# Fitting a nanobody to an acidic helical surface

The site on this YdhR family protein from Mycobacteriales mixes acidic side chains with aromatic and small nonpolar residues, mostly on helices. A binder must cover the nonpolar surface while leaving nearby carboxylates either in water or beside a suitable partner.

Target sequence: MHAQLITYKPAGIDNDRYAAEFIEPFTEYFAGLDTLVTKVWFGSPDTPVHGGFYVWQNKEAMDAFMSSDAAKDIMSREYITELTSQDWPVNVPSSIRSRGLSEANAV

Starting nanobody (VHH): QVQLQESGGGLVQAGGSLRLSCAASGSIDSINRAGWYRQAPGKQREFVAISIDGILRYAGSVKGRFTISRDNAKNTVYLQMNSLEPEDTAVYYCNVFANGRNYWGQGTQVTVSA

This is the structural model for those sequences.
């Protein structure tokens, strides 16, 4: 398993457009992405930093996403600014013990 | 410049079907993402369907009834709407990511009568 933190700052888009044009469709995209173990979305309308914490099946799954048409679309949006990505291998036993992963997700 | 034109909206009875079309015109290399959205009177615009990276996903309220598709030779995106319900009444908007930019159509009205 491989973890990723992506952060960015939405700018120049109102909250309703951001929710409808970005949050909603990409929520469905990631829900359908079989190589994604989990994603925690963070940020609220009144916070400057938004993003997600991802757990991928492996690093290859993360790399495939980062080169996908979905990633290109996300990174091309004028209102997605200051995007950063960091990634690490997952400590699976400790993550299960502290309820960060379920045993069913720990493959 | 890319322009989107929706068509195929109208009045239909509950249980009926409609097929919406969204024709993209202008200088276009390829459609990287296709999507459909709708806005009912007094409501916020909501997501309906997306097609990207070979993944097709739908809002829960339309899953199993609506199908997004595209004809790349015609640069056209479709929404097949089956088993229509009065709650599906809205203006439907096409949204396309192409040439590194997002484009929106003007919308087409769909009205489902009981």
């Amino acid at each position: 398993m491989h973890a990723q933190l992506i952060t960015y700052k939405p700018a120049g888009i109102d909250n309703d457009r951001y929710a409808a044009e970005f949050i909603e469709p990409f929520t469905e995209y990631f829900a359908g992405l079989d190589t994604l173990v989990t994603k925690v979305w963070f940020g609220s309308p009144d916070t400057p930093v938004h993003g997600g914490f991802y757990v991928w099946q492996n690093k290859e799954a993360m790399d495939a996403f980062m080169s996908s048409d979905a990633a290109k679309d996300i990174m091309s949006r004028e209102y997605i600014t200051e995007l950063t990505s960091q990634d690490w291998p997952v400590n699976v036993p400790s993550s299960i013990r502290s309820r960060g992963l379920s045993e069913a997700n720990a493959v | 410049q890319v322009q989107l034109q929706e068509s195929g909206g109208g009045l239909v009875q509950a249980g009926g079907s409609l097929r919406l079309s969204c024709a993209a015109s202008g200088s276009i290399d390829s459609i990287n993402r296709a999507g459909w959205y709708r806005q009912a009177p007094g409501k916020q615009r909501e997501f309906v369907a997306i097609s990207i990276d070979g993944i097709l996903r739908y809002a829960g309220s339309v899953k199993g009834r609506f199908t997004i598709s595209r004809d790349n030779a015609k640069n056209t995106v479709y929404l097949q709407m089956n088993s229509l319900e009065p709650e599906d009444t809205a203006v439907y908007y096409c949204n396309v990511f192409a040439n590194g930019r997002n484009y929106w159509g003007q919308g087409t009205q769909v009205t489902v009568s009981a």

All structures and binding effects described here come from computation, not experiment. Residues are numbered sequentially along each chain, without an antibody numbering scheme.

Initially, the binder's framework residues Y37, Q44, F47 and W104 meet the target between D16 and E28. CDR2 lies against target Y29, D69 and A70, while R33 in CDR1 forms a salt bridge with target D73. Each variant is made from, and compared with, the working design, the best so far.

## 1. R57M

With R57M in CDR2, the modelled interface improves greatly. Arginine has a salt bridge and a backbone hydrogen bond to target E28 and touches A31 and G32. Methionine instead lies against target P25, F26 and Y29 as the binder shifts. Covering these rings with a flexible nonpolar chain plausibly outweighs the lost polar bonds in this setting. The variant becomes the working design.

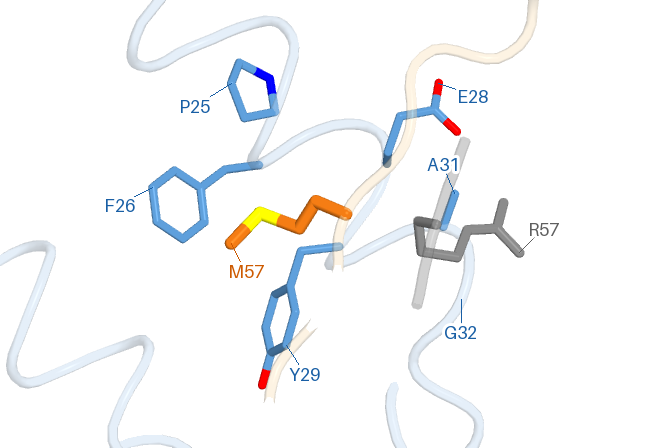
R57M near target P25, F26, E28 and Y29, with the old side chain gray, the new one orange and target residues blue. In every panel, a dashed line is a polar contact in that particular model; some don't hold up in repeat predictions, and the text doesn't count them.

## 2. R33F, I55V and M57R

Combining R33F in CDR1 with I55V and M57R gives a binder predicted to bind more weakly. F33 touches target P25 but cannot keep the salt bridge to D73, and the shorter V55 holds target Y29 without reaching D69 or A70. R57 regains its hydrogen bond to target E28, though not its salt bridge. The costs cannot be separated, and none of the substitutions is kept.

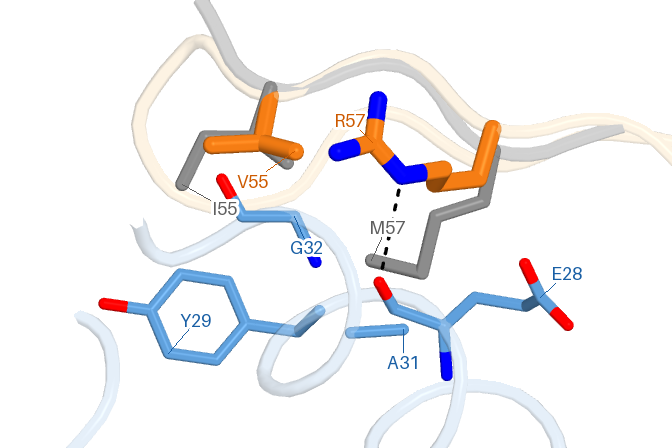
M57R and I55V near target E28, Y29 and G32, with the old binder laid onto the new pose.

## 3. I52L

The modelled interface deteriorates sharply with I52L in CDR2. Isoleucine touches target D69 and D73, whereas leucine, branching farther from the backbone, reaches F26, Y29, D69 and A70. The binder moves, separating its I55 from target D69 and A70 and its M57 from target P25. Leucine seems to gain at the expense of its present neighbours, and I52 stays.

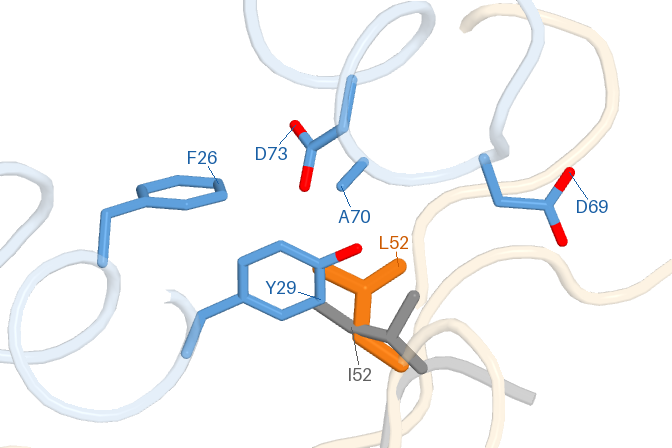
I52L among target F26, Y29, D69, A70 and D73, with the old binder laid onto the new pose.

## 4. S30R, N32S and I52L

When the CDR1 substitutions S30R and N32S accompany I52L, predicted binding is essentially unchanged. Two previously disengaged positions now meet target D69: S32 rests against it, and R30 forms a salt bridge, albeit near the target's positive K72. L52 again reaches target F26 and Y29. The CDR1 pair appears to offset leucine's cost, but the working design is retained.

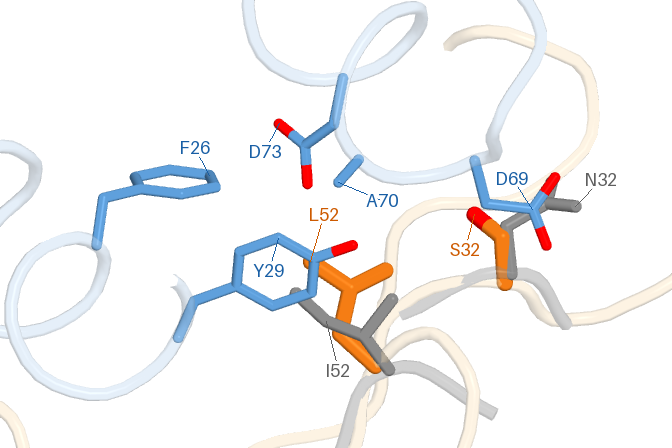
I52L and N32S near target F26, Y29 and D69, with the old binder laid onto the new pose.

## 5. Y58R

Y58R in CDR2 is predicted to bind much more weakly and is set aside. Both side chains only graze target E28, so local contacts do not explain the result. The effect may be indirect, since the shifted binder loses the hydrogen bond from its Q44 to target D16 and the contact between its I52 and target D73.

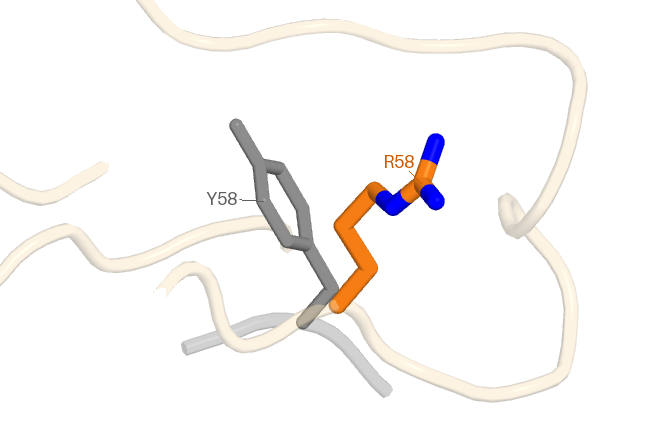
Y58R, with no target residue close enough to be drawn.

## 6. I55M and Y58P

With I55M and Y58P together, the modelled interface deteriorates greatly. M55 keeps target Y29 but trades D69 and A70 for G32. P58, like tyrosine, hardly meets target E28, although proline could constrain the binder's backbone. The pose changes, and binder Q44 again loses its hydrogen bond. Either substitution could be responsible, and both are dropped.

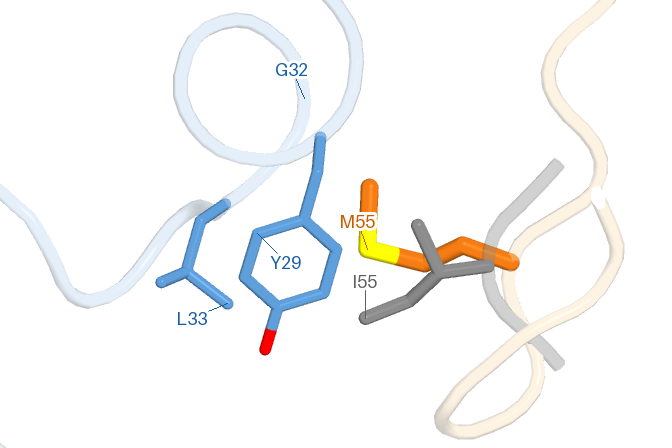
I55M beside target Y29, G32 and L33, with the old binder laid onto the new pose.

## 7. I50S and D53H

The CDR2 pair I50S and D53H is predicted to bind far more weakly and is not kept. In the working design, I50 covers target P25, and D53 touches target D69 despite their shared charge. Serine offers less nonpolar surface and histidine adds bulk, but the variant has no reliable placement from which to judge either effect.

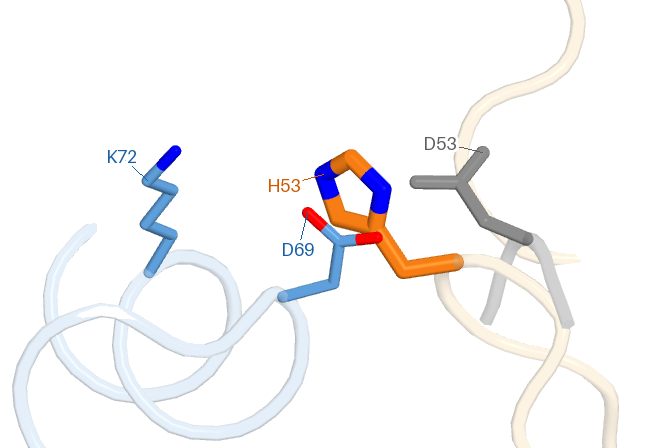
D53H near target D69 and K72, with the variant laid onto the working design's pose.

## 8. D53K and M57E

D53K with M57E makes the modelled interface deteriorate severely, so neither is adopted. Lysine might seem a natural partner for target D69, but glutamate puts a charge where methionine covers target P25, F26 and Y29, close to acidic E28. That mismatch is only a possible cause, because the new binding geometry is uncertain.

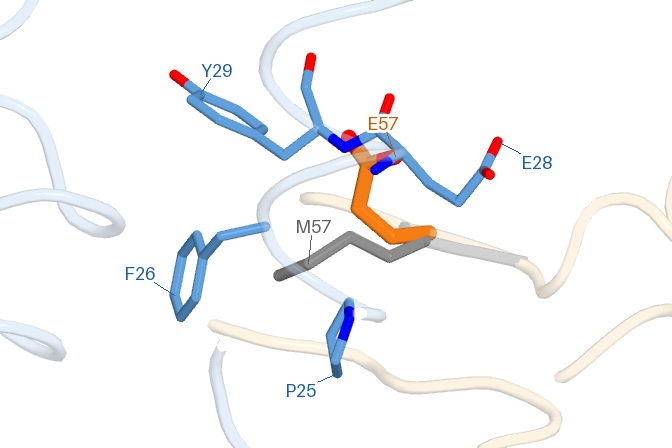
M57E near target P25, F26, E28 and Y29, with the variant laid onto the working design's pose.

## 9. N32S

N32S alone leaves predicted binding about the same. Neither asparagine nor the smaller serine makes a lasting target contact here, which fits a neutral exchange of polar groups. The working design keeps N32.

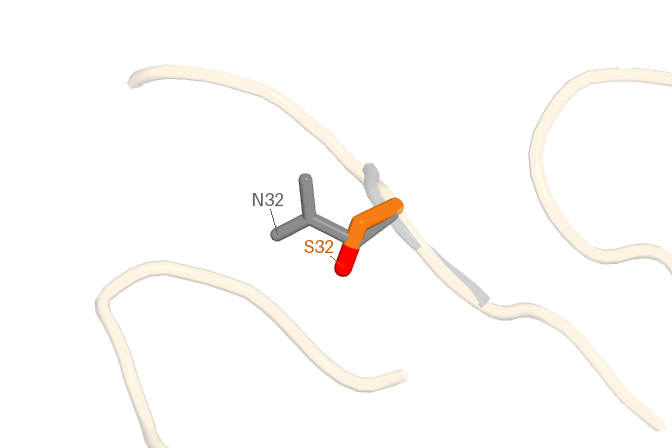
N32S, with no target residue near enough to be drawn.

## 10. I55T

After I55T, the nanobody is expected to bind much more weakly. Isoleucine lies against target Y29, D69 and A70, while the threonine variant cannot be placed with confidence. Threonine retains the branch but is shorter and polar, suggesting that this spot needs isoleucine's hydrocarbon surface. I55 remains.

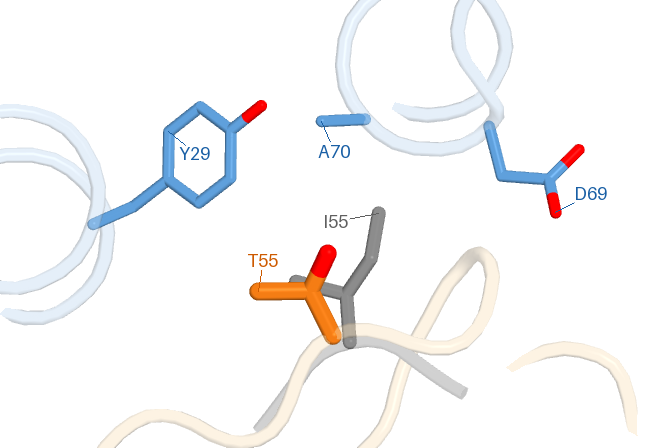
I55T near target Y29, D69 and A70, with the variant laid onto the working design's pose.

## 11. I52H

The modelled interface deteriorates greatly with I52H, which is discarded. Isoleucine's partners, target D69 and D73, are acidic, yet a ring able to donate hydrogen bonds yields no dependable pose. Nonpolar shape may matter more here than pairing with the carboxylates.

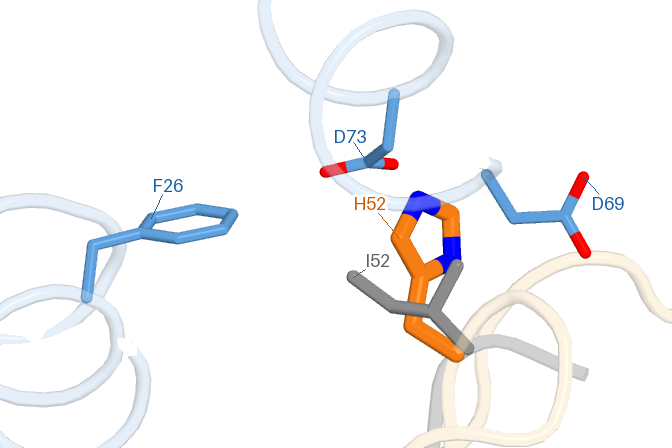
I52H near target F26, D69 and D73, with the variant laid onto the working design's pose.

## 12. I55W and Y58L

A variant carrying I55W and Y58L is predicted to bind far more weakly and goes no further. Tryptophan may crowd the space that I55 fills beside target Y29, D69 and A70. However, the pose is unresolved, and losing binder Y58 could also matter despite its marginal contact.

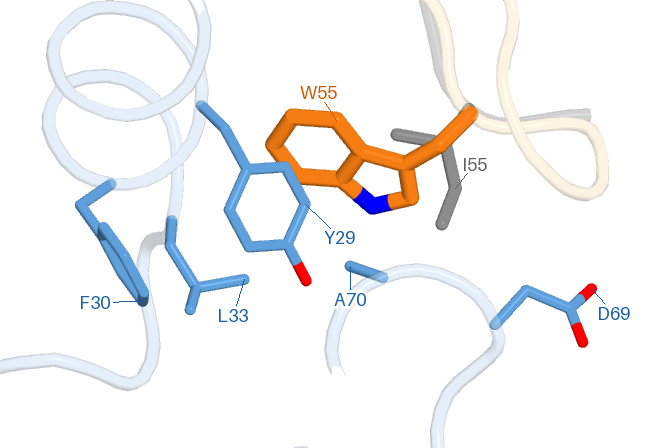
I55W near target Y29, F30, L33, D69 and A70, with the variant laid onto the working design's pose.

## 13. I52T

With I52T, the modelled interface deteriorates steeply. No well-defined arrangement replaces isoleucine's contacts with target D69 and D73. A small polar residue thus fares like the larger histidine, which points to a need for hydrophobic character. The working design is unchanged.

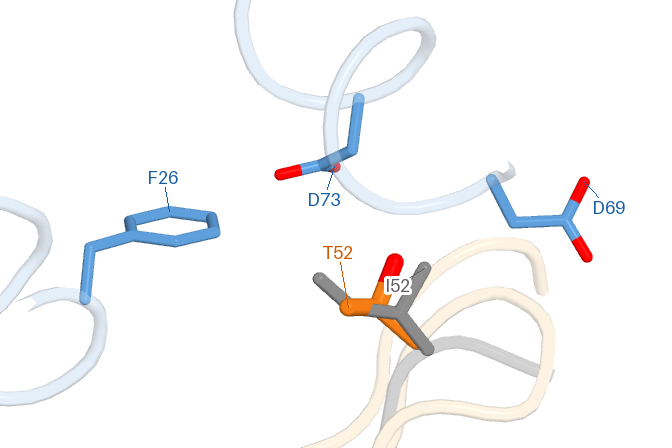
I52T near target F26, D69 and D73, with the variant laid onto the working design's pose.

## 14. N32S, I52L and M57R

Together, N32S, I52L and M57R are predicted to make the nanobody bind more tightly, and all are carried forward. S32 touches target D69, and L52 spans target F26, Y29, D69 and A70. R57 leaves methionine's patch and recovers both polar bonds to target E28. In the shifted pose, binder D53 gains a hydrogen bond to target Y29.

Binder L52 and M57 may compete for the same aromatic surface, so that arginine suits position 57 once leucine covers the rings. This reading fits the earlier variants, but the gain belongs to the combination.

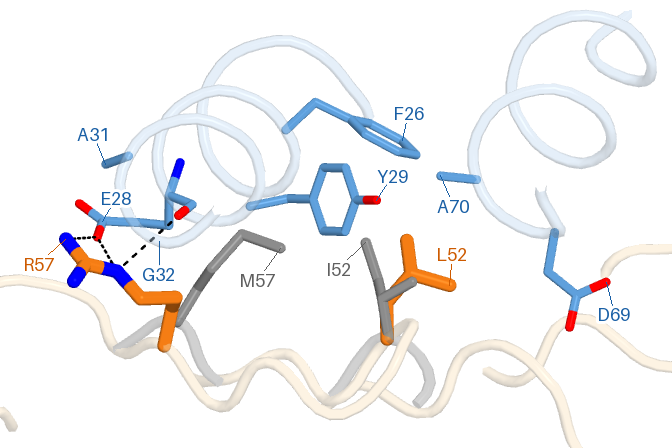
M57R and I52L near target F26, E28, Y29 and D69, with the old binder laid onto the new pose.

## 15. F97A

The modelled interface improves with F97A in CDR3, which joins the working design. Phenylalanine rests on target K72, D73 and S76, whereas alanine only brushes D73. Elsewhere, binder D53 gains a hydrogen bond to the backbone of target A70, while binder I50 loses contact with target P25. Removing a bulky ring from a polar surface may let CDR2 settle better.

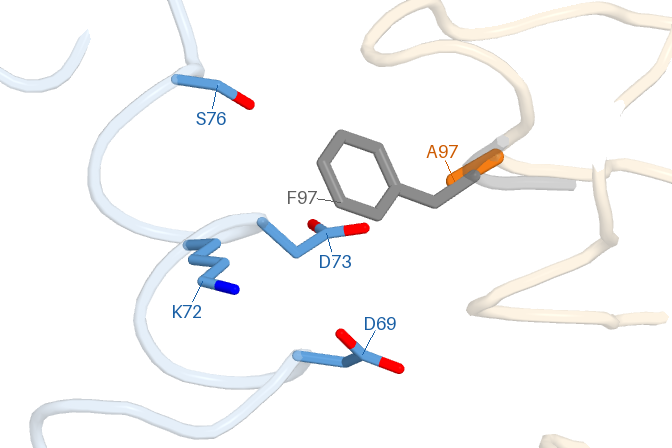
F97A beside target D69, K72, D73 and S76.

## 16. S30R and Y58H

With S30R and Y58H, the binder is expected to bind more tightly, and both are kept. Where serine has no steady contact, the long, positive R30 forms a salt bridge with target D69. H58, like tyrosine, only skims target E28. The salt bridge is an evident new interaction, but neither substitution is tested alone, so their shares are unknown.

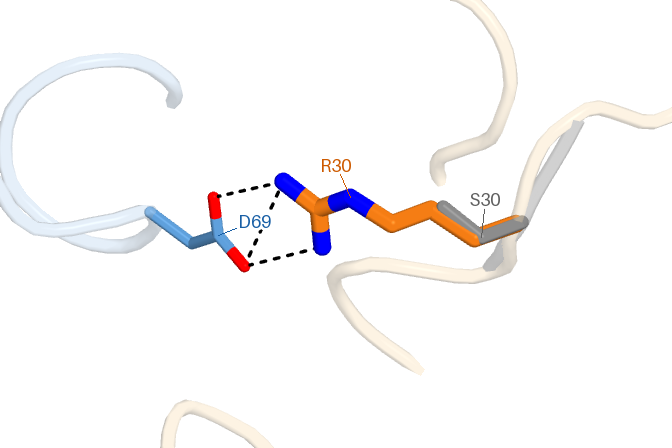
S30R beside target D69.

## 17. L52F

L52F makes the modelled interface deteriorate greatly, and leucine stays. Phenylalanine retains target F26, Y29, D69 and A70 and adds D73, but binder D53 loses its hydrogen bond to the backbone of target D69. The larger ring probably overfills the space and disturbs its neighbour's geometry.

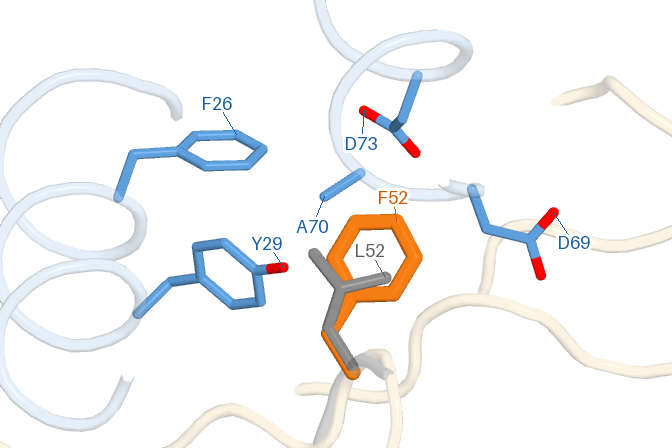
L52F among target F26, Y29, D69, A70 and D73.

## What the target wants from a binder

The best design overall is variant 16, which carries S30R, N32S, I52L, Y58H and F97A and is predicted to bind far more tightly than the starting nanobody.

Final sequence: QVQLQESGGGLVQAGGSLRLSCAASGSIDRISRAGWYRQAPGKQREFVAISLDGILRHAGSVKGRFTISRDNAKNTVYLQMNSLEPEDTAVYYCNVAANGRNYWGQGTQVTVSA

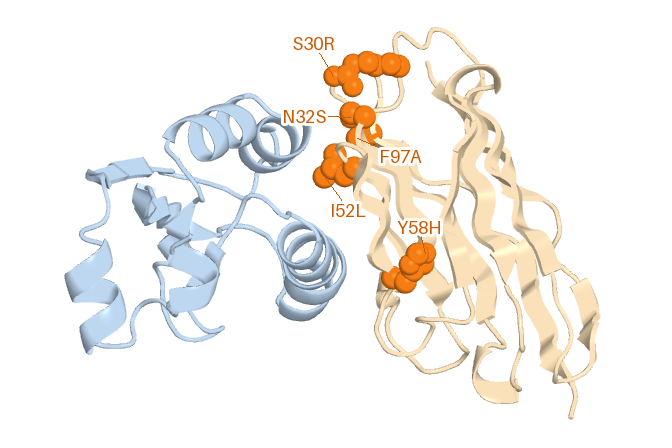
The whole final complex, with the target pale blue, the binder pale orange and side chains that differ from the start as orange spheres.

The predictions favor a closely fitted aliphatic centre in CDR2. Binder L52 covers target F26, Y29, D69 and A70, binder I55 lies on target Y29, G32 and L33, and binder D53 hydrogen-bonds to target Y29 and the backbone of D69 and A70. Around this centre, binder arginines 30, 33 and 57 pair with target D69, D73 and E28, respectively. The binder's aromatic Y37, F47 and W104 and polar Q44 extend the interface, and alanine is preferred to phenylalanine at position 97.

The predictions argue against polar or aromatic residues at binder position 52, threonine at 55 and arginine at 58. They also favor choosing positions 52 and 57 together: methionine at 57 serves well beside I52, whereas L52 does best in the company of R57 and S32.